Engineer: A phenylalanine in a loop stands out at this site on the target, a cupin type-2 domain-containing protein from Pezizomycotina. The target sequence is MSSNTPTTAVAATRAMPSADSNPRVVATTHAPDGTSIFSADSEVPLFYPFGPAISSFAVFDMRGAVPVNNQEATGEYASTIPRCPPGGVIFCVTNIPGNYSVPMHRTLSIDYAVVLTGEIVIKLDNGDEKTVLTGEYIIQGGANHQWINRTNETCRIVVVMVSADKVKLADGTELEQTVLKRE

The starting minibinder is MLEELIELLKEEAEEAAKENSAGFVELEDGIIYAFNYKYALLTVFPLDENGIPVLIEDWEEYLSEDFSEEEIERLKEAAEELAEELIEKYN

Backbone model:
Amino acid sequence: MSSNTPTTAVAATRAMPSADSNPRVVATTHAPDGTSIFSADSEVPLFYPFGPAISSFAVFDMRGAVPVNNQEATGEYASTIPRCPPGGVIFCVTNIPGNYSVPMHRTLSIDYAVVLTGEIVIKLDNGDEKTVLTGEYIIQGGANHQWINRTNETCRIVVVMVSADKVKLADGTELEQTVLKRE
Amino acid sequence: MLEELIELLKEEAEEAAKENSAGFVELEDGIIYAFNYKYALLTVFPLDENGIPVLIEDWEEYLSEDFSEEEIERLKEAAEELAEELIEKYN
């Protein structure tokens, strides 16, 4: 039926967002004459690659290079497991359900994140932990880390991941991205 | 091949259950097998050319090229037994 008619009435009756809701994303771009315009106002469906009670995601934007070319049209947001393209940037949310621990991992990115709902424990490979509360900020500098939700409620974290070079140690060893393999 | 997968899943799922997490096994073929013990749910993710896991909706049909119908039923039964064991032990 009418699938392409977002209106002011939708905004006036919209329910407050929750960790279980599909995120609404508003995007801007340019008309051919350079006038600023809205390019999208839509909900991005959550993606559940591992089934219920495990992490879910929504990817809002993924660009293959920085600097970004803002003359490209905003495309359809892909439902995928978030991974920063080499040389690029990705903008997404992750939901970590209650009583769930994400496995220890490293990405080749610097991640700028905010806890939007709930709280999360960051555990590093040195065994240290920090609890981050709603409204607090995270800079994840390519560290080997684990997200741990020890609460009963879902934690939603918004993340911008920017591609980063591998960390190189003094002896020349490069710290690698985590691959889900047995050692 | 099937028995090796089952044994690896048992090891990874047990460790994951201790941390209330999911188990992940990647075989040499570049396929990730994810096991959510709380729901006895096995999911299969081959990696694409960029290393991104691709969700396979019908994993039984997908695996039928490498496993017989009997082997797939055995895998399903093993997953259910493993889930039951881990739920009782860790929940």

Analyst: That is the target's Phe50, which the binder's Phe24, Ala34 and Phe45 lie against. Every structure and outcome here is computed, so however believable, none is a measurement.

Engineer: In the binder, how do valine in place of Ser21 and tyrosine in place of Phe45 affect the thermodynamics of binding? The serine hydrogen-bonds to the target's Ser101 backbone, and the phenylalanine rests on its Pro49 and Phe50.

Analyst: Predicted binding becomes less favourable, with no reliable pose, so the starting design stays. Valine cannot make that hydrogen bond and tyrosine brings a hydroxyl to a greasy patch; either could be responsible.

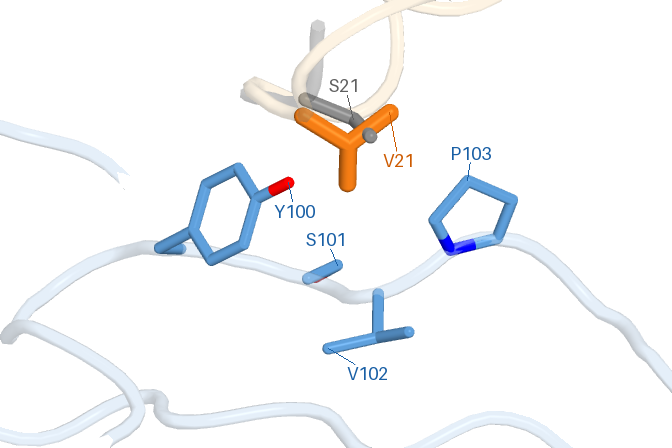
Valine in place of Ser21 near target Ser101, with old side chains gray, new ones orange and target residues blue. Throughout, dashed lines are the polar contacts of just the one model drawn; the description keeps to bonds found in a majority of the models.

Engineer: Suppose I claim a better binder from proline in place of Ala22, valine in place of Phe24 and leucine in place of Ile52. Ala22 contacts target Ile54; Phe24 meets Phe50, Pro103 and Leu180; Ile52 grazes Thr80, Ile81 and Arg83.

Analyst: The predictions agree, making this the best design so far. Pro22 adds target Phe50, Val24 keeps only Leu180, and Leu52 nestles against Met62, Tyr77 and Thr80. Binder Glu26 gains a salt bridge to target Arg83. Leucine's shape may fit better, though no replacement is isolated.

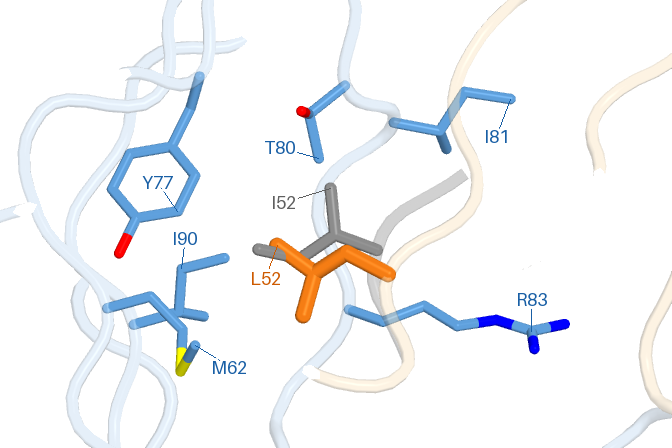
Leucine in place of Ile52, by target Met62, Tyr77 and Thr80.

Engineer: Do tyrosine in place of Ser21, lysine in place of Val24 and glycine in place of Leu27 raise binding? Ser21 now skims target Tyr100, Ser101 and Pro103, Val24 contacts Leu180, and Leu27 has no steady partner.

Analyst: They sharply lower predicted binding, leaving the pose uncertain. Tyrosine may crowd the site, lysine puts charge beside a hydrophobic residue, and glycine could loosen the strand.

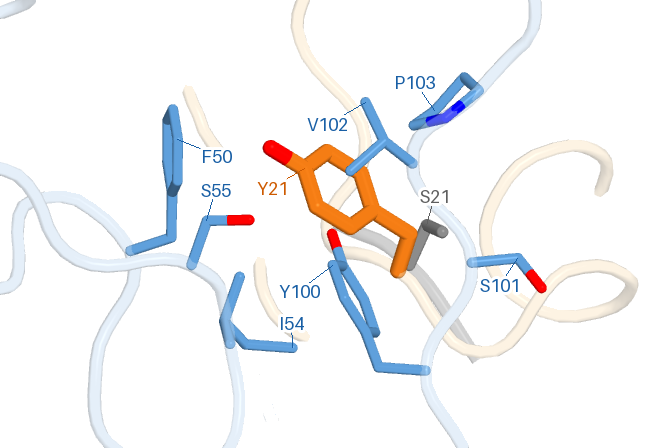
Tyrosine in place of Ser21, near target Tyr100, Ser101 and Pro103.

Engineer: Characterise tyrosine in place of Leu8, aspartate in place of Asn20 and proline in place of Glu28. Leu8 brushes target Lys181 and Arg182, Asn20 brushes Ile54, Asn99 and Tyr100, and Glu28 makes no lasting contact.

Analyst: Favourable: modelled binding improves, and we keep all three. Tyr8 only grazes target Lys181 and the others hold nothing, but binder Glu12 gains a salt bridge to Lys181 and Val24 reaches Phe50. The benefit seems indirect.

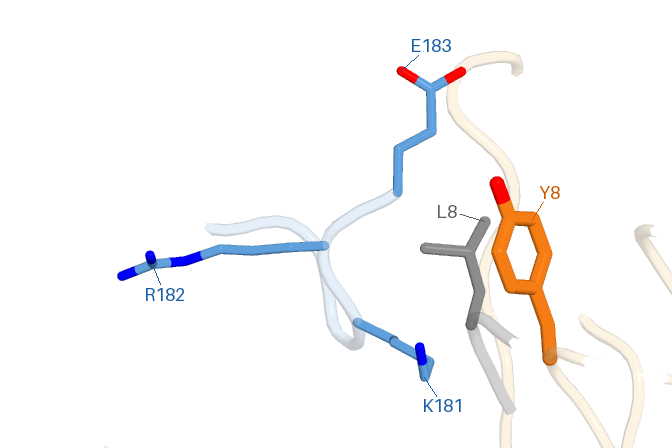
Tyrosine in place of Leu8, beside target Lys181, Arg182 and Glu183.

Engineer: What does alanine in place of Leu27, Pro53 and Leu82 do to the interaction? Leu27 grazes target Val179, Leu82 has no partner, and Pro53 sits on Ile81 and Arg83, with a backbone hydrogen bond to Ile81.

Analyst: It is predicted to loosen greatly, with no dependable pose. Alanine offers less packing than proline, and trimming the leucines may weaken the binder's fold.

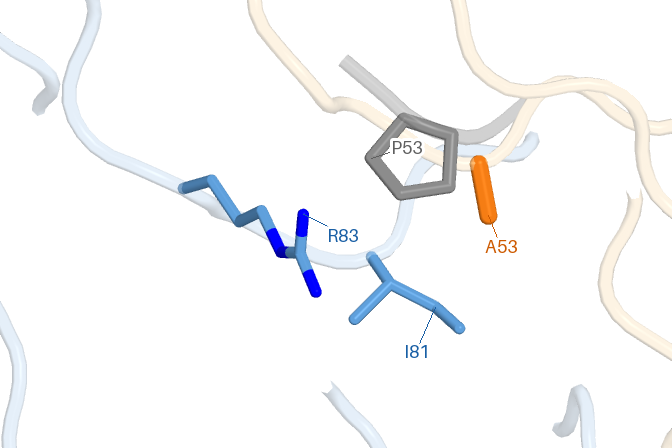
Alanine in place of Pro53, by target Ile81 and Arg83.

Engineer: Do tyrosine in place of Ser21 and histidine in place of Tyr39 improve complementarity? The serine lightly touches target Ile54, and Tyr39 has no steady contact.

Analyst: No, computed binding worsens greatly, and the pose is unresolved. Position 21 may lack room for anything much bigger than serine.

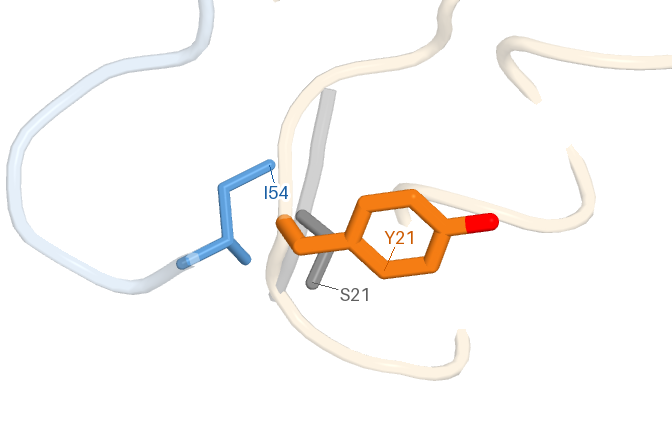
Tyrosine in place of Ser21, near target Ile54.

Engineer: How does binding respond to tyrosine in place of both Val24 and Asn36, with valine in place of Ile56? Val24 rests on target Phe50, Asn36 grazes it, and Ile56 has no partner.

Analyst: Its predicted favourability goes up, giving a new best design so far. Tyr24 spans target Phe50 and Val179, Tyr36 meets Ile54, and Val56 stays clear. Binder Ser21 now hydrogen-bonds to target Tyr100, and Glu19 meets Pro103. The rings plausibly cover more hydrophobic surface.

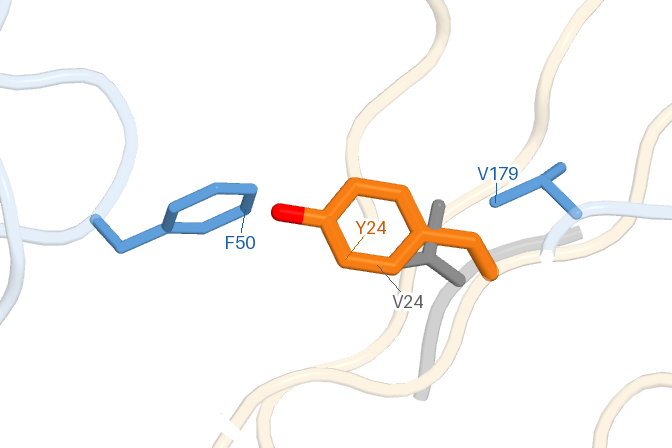
Tyrosine in place of Val24, with target Phe50 and Val179.

Engineer: Agree or disagree: methionine in place of Glu4, valine in place of Glu26 and isoleucine in place of Leu27 make a better binder. Glu4 skims target Glu183, and Leu27 skims Lys181 and Arg182. Glu26 salt-bridges Arg83, lies against Lys181 and pairs backbones with Arg182.

Analyst: Disagree; it is predicted to bind far worse, without a trustworthy pose. Valine cannot form the salt bridge, a likely cost.

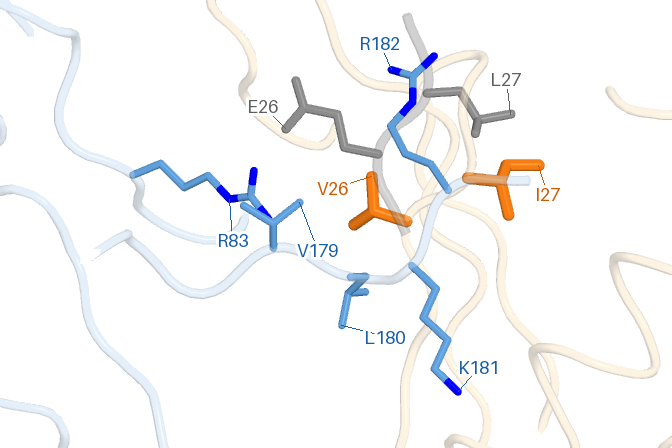
Valine in place of Glu26 and isoleucine in place of Leu27, near target Arg83, Lys181 and Arg182.

Engineer: Is binding raised by threonine in place of Leu27, phenylalanine in place of Leu41 and glutamine in place of Leu47? They respectively graze target Lys181 and Arg182, lean on Phe50, and graze Arg83.

Analyst: No, it falls steeply in the prediction. Gln47 hydrogen-bonds to target Arg83, but Thr27 and Phe41 hold nothing, and binder Tyr8 and Glu19 lose their packing on Arg182 and Pro103. Those distant losses suggest a wider disturbance.

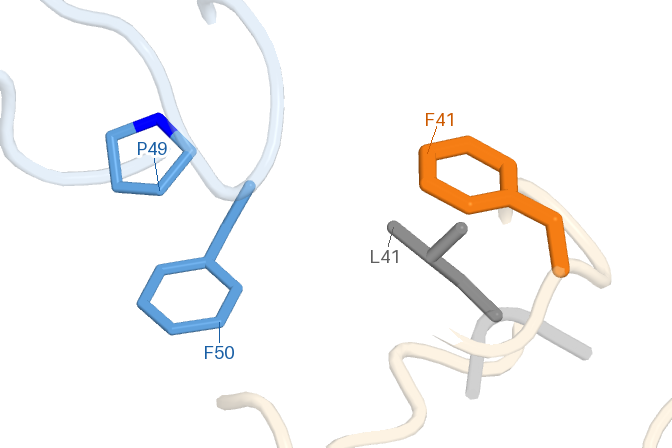
Phenylalanine in place of Leu41, near target Pro49 and Phe50.

Engineer: How would you describe asparagine in place of Glu4, leucine in place of Glu19 and arginine in place of Ala34? Glu4 brushes target Glu183, Glu19 contacts Pro103, and Ala34 contacts Phe50.

Analyst: Very unfavourable: expected binding suffers, and no clear pose emerges. A long, charged arginine probably fits poorly where alanine meets the ring.

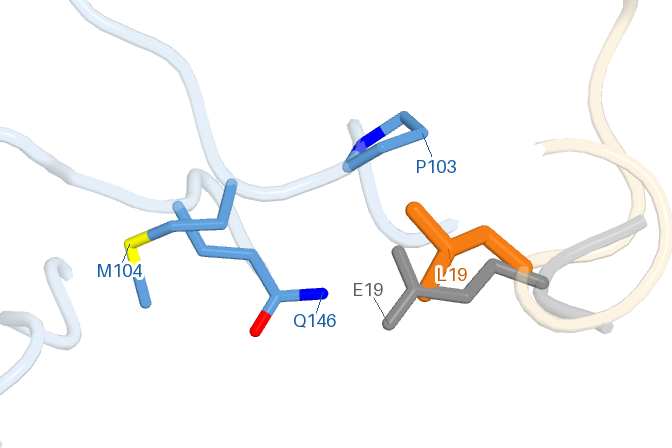
Leucine in place of Glu19, near target Pro103, Met104 and Gln146.

Engineer: What happens to the interaction with histidine in place of Tyr39 and lysine in place of Leu41? The tyrosine grazes target Phe50, while the leucine leans on it.

Analyst: It tightens in the prediction, and both replacements carry forward. Lys41 lets go, but binder His39 and Tyr36 settle onto target Phe50. So Leu41's contact appears dispensable, and the earlier drop with histidine more likely came from Tyr21.

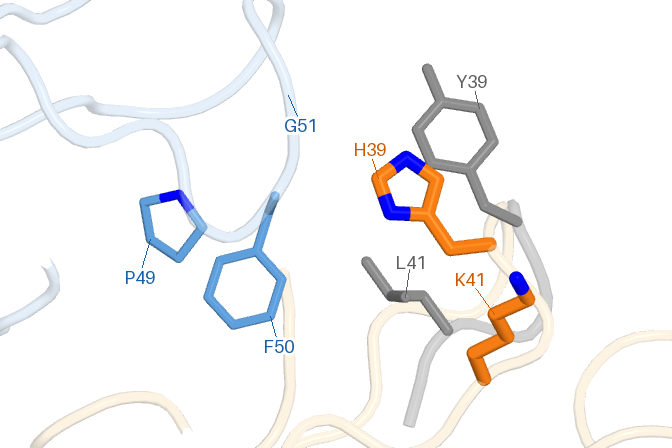
Histidine in place of Tyr39 and lysine in place of Leu41, around target Phe50.

Engineer: Is the fit improved by glutamine in place of both Glu11 and Leu27, with glutamate in place of Asp20? Glu11 salt-bridges target Arg182, Leu27 brushes Lys181 and Arg182, and Asp20 brushes Ile54 and Tyr100.

Analyst: No, modelled binding is much worse. The pose shifts, neither glutamine holds the target, and Glu20 only skims its Ile54. Binder contacts with target Pro103 and Val179 disappear, perhaps because the salt bridge or Leu27 steadied the arrangement.

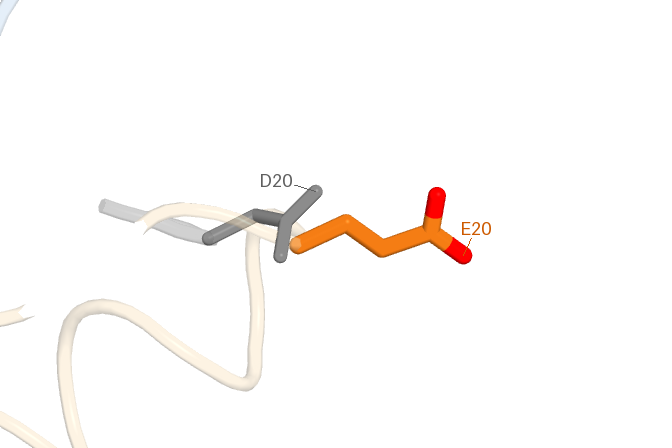
Glutamate in place of Asp20, with no target residue near enough to draw.

Engineer: How favourable is binding with arginine in place of Glu11, lysine in place of Glu19 and asparagine in place of Leu27? The glutamates engage target Arg182 and Pro103 respectively, and Leu27 grazes Lys181 and Arg182.

Analyst: Far less so, by prediction, and the pose is in doubt. Arg11 could repel target Arg182. Leu27's slight contacts explain little, so it may support the binder's own structure.

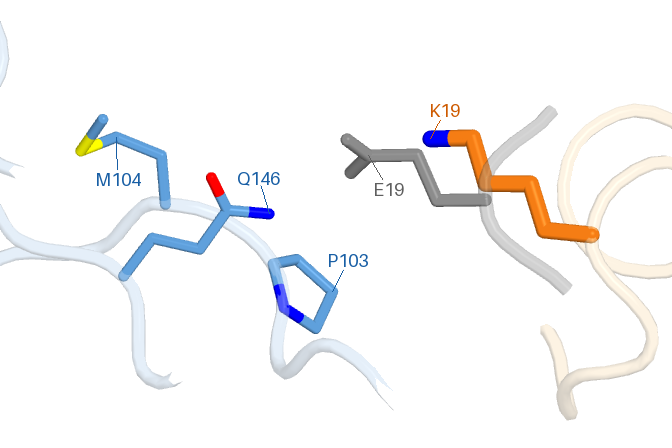
Lysine in place of Glu19, near target Pro103, Met104 and Gln146.

Engineer: Would you agree that valine in place of Glu26, glutamate in place of Leu52 and phenylalanine in place of Val54 bind better? Glu26 holds target Arg83, Lys181 and Arg182; Leu52 meets Tyr77 and Thr80; Val54 meets Thr80.

Analyst: I disagree; predicted binding is far weaker, with no convincing pose. Besides removing the salt bridge, this variant may bury a charge and crowd target Thr80.

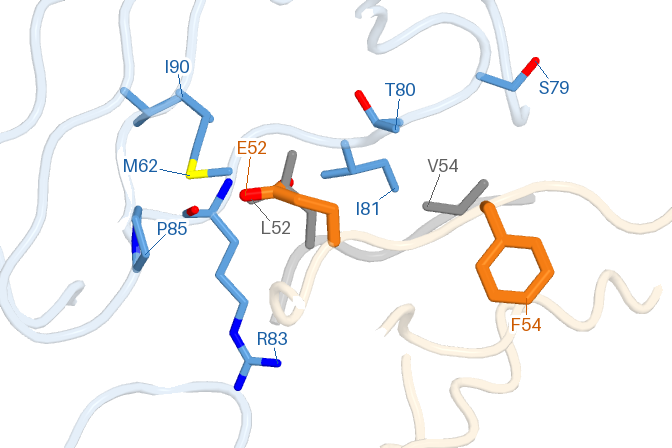
Glutamate in place of Leu52 and phenylalanine in place of Val54, near target Met62, Thr80 and Ile81.

Engineer: Do valine in place of Glu19, histidine in place of Asp20 and arginine in place of Glu26 increase binding? Glu19 contacts target Pro103, Asp20 skims Ile54 and Tyr100, and Glu26 bridges to Arg83.

Analyst: They reduce computed binding heavily, and no pose is credible. Arg26 would face the target's positive Arg83 and Lys181, so repulsion is plausible.

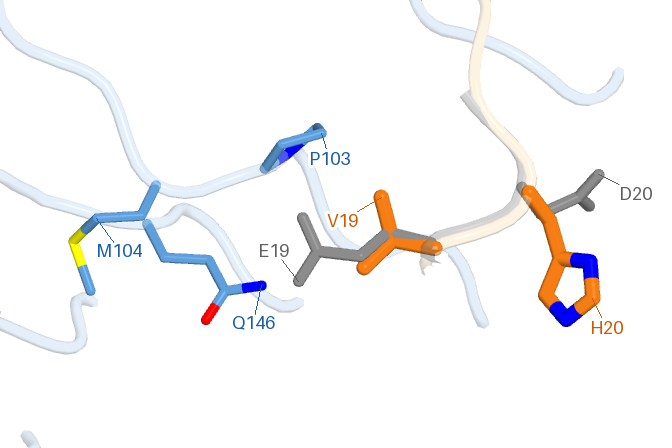
Valine in place of Glu19 and histidine in place of Asp20, near target Pro103, Met104 and Gln146.

Engineer: Characterise histidine in place of Glu4, glutamate in place of Tyr24 and aspartate in place of Glu26. Glu4 grazes target Glu183, Tyr24 covers Phe50 and Val179, and Glu26 holds Arg83, Lys181 and Arg182.

Analyst: Strongly unfavourable for predicted binding. His4 and Glu24 make no steady contact. Asp26 keeps target Lys181 and Arg182 but loses the bridge to Arg83, presumably being too short. The lost aromatic packing may matter as much.

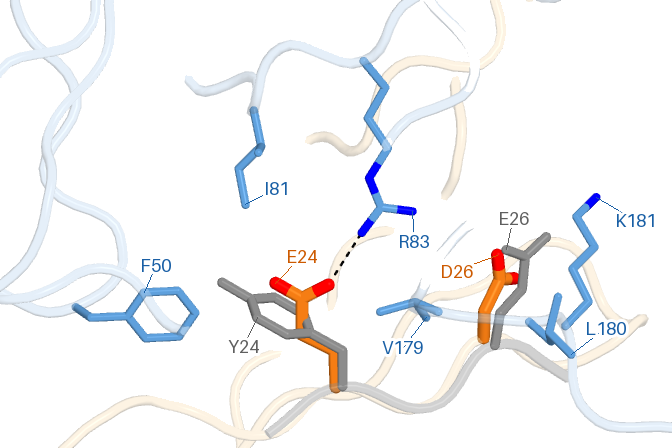
Aspartate in place of Glu26 and glutamate in place of Tyr24, near target Phe50, Arg83 and Val179.

Engineer: Which design is best overall?

Analyst: The variant that introduced His39 and Lys41, with a confident modelled interface and far better predicted binding than the start: MLEELIEYLKEEAEEAAKEDSPGYVELPDGIIYAFYYKHAKLTVFPLDENGLPVLVEDWEEYLSEDFSEEEIERLKEAAEELAEELIEKYN

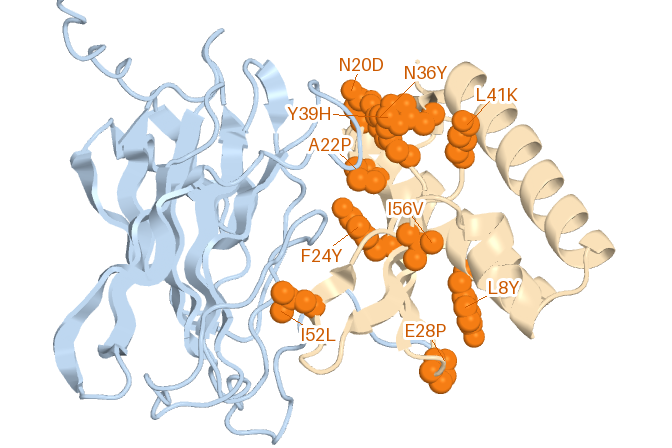
The final complex, target pale blue and binder pale orange, with side chains changed from the start as orange spheres.

Engineer: What does this target want from a binder?

Analyst: The predictions favour surrounding its Phe50 with rings, the binder's Pro22, Tyr24, Tyr36, His39 and Phe45, beside a small Ala34. Binder Leu52, Pro53, Val54 and Leu55 supply nonpolar packing and backbone hydrogen bonds along target residues 77 to 83. Glutamates at binder positions 11 and 12 suit target Arg182, and one at 26 reaches Arg83.

They also favour keeping the binder's small Ser21, Glu19 and Leu27, although replacements always came in groups, so individual roles are inferred. Avoid bulk at 21, positive charge facing the target's arginines, a shorter acid at 26, and charge at 24, 34 or 52.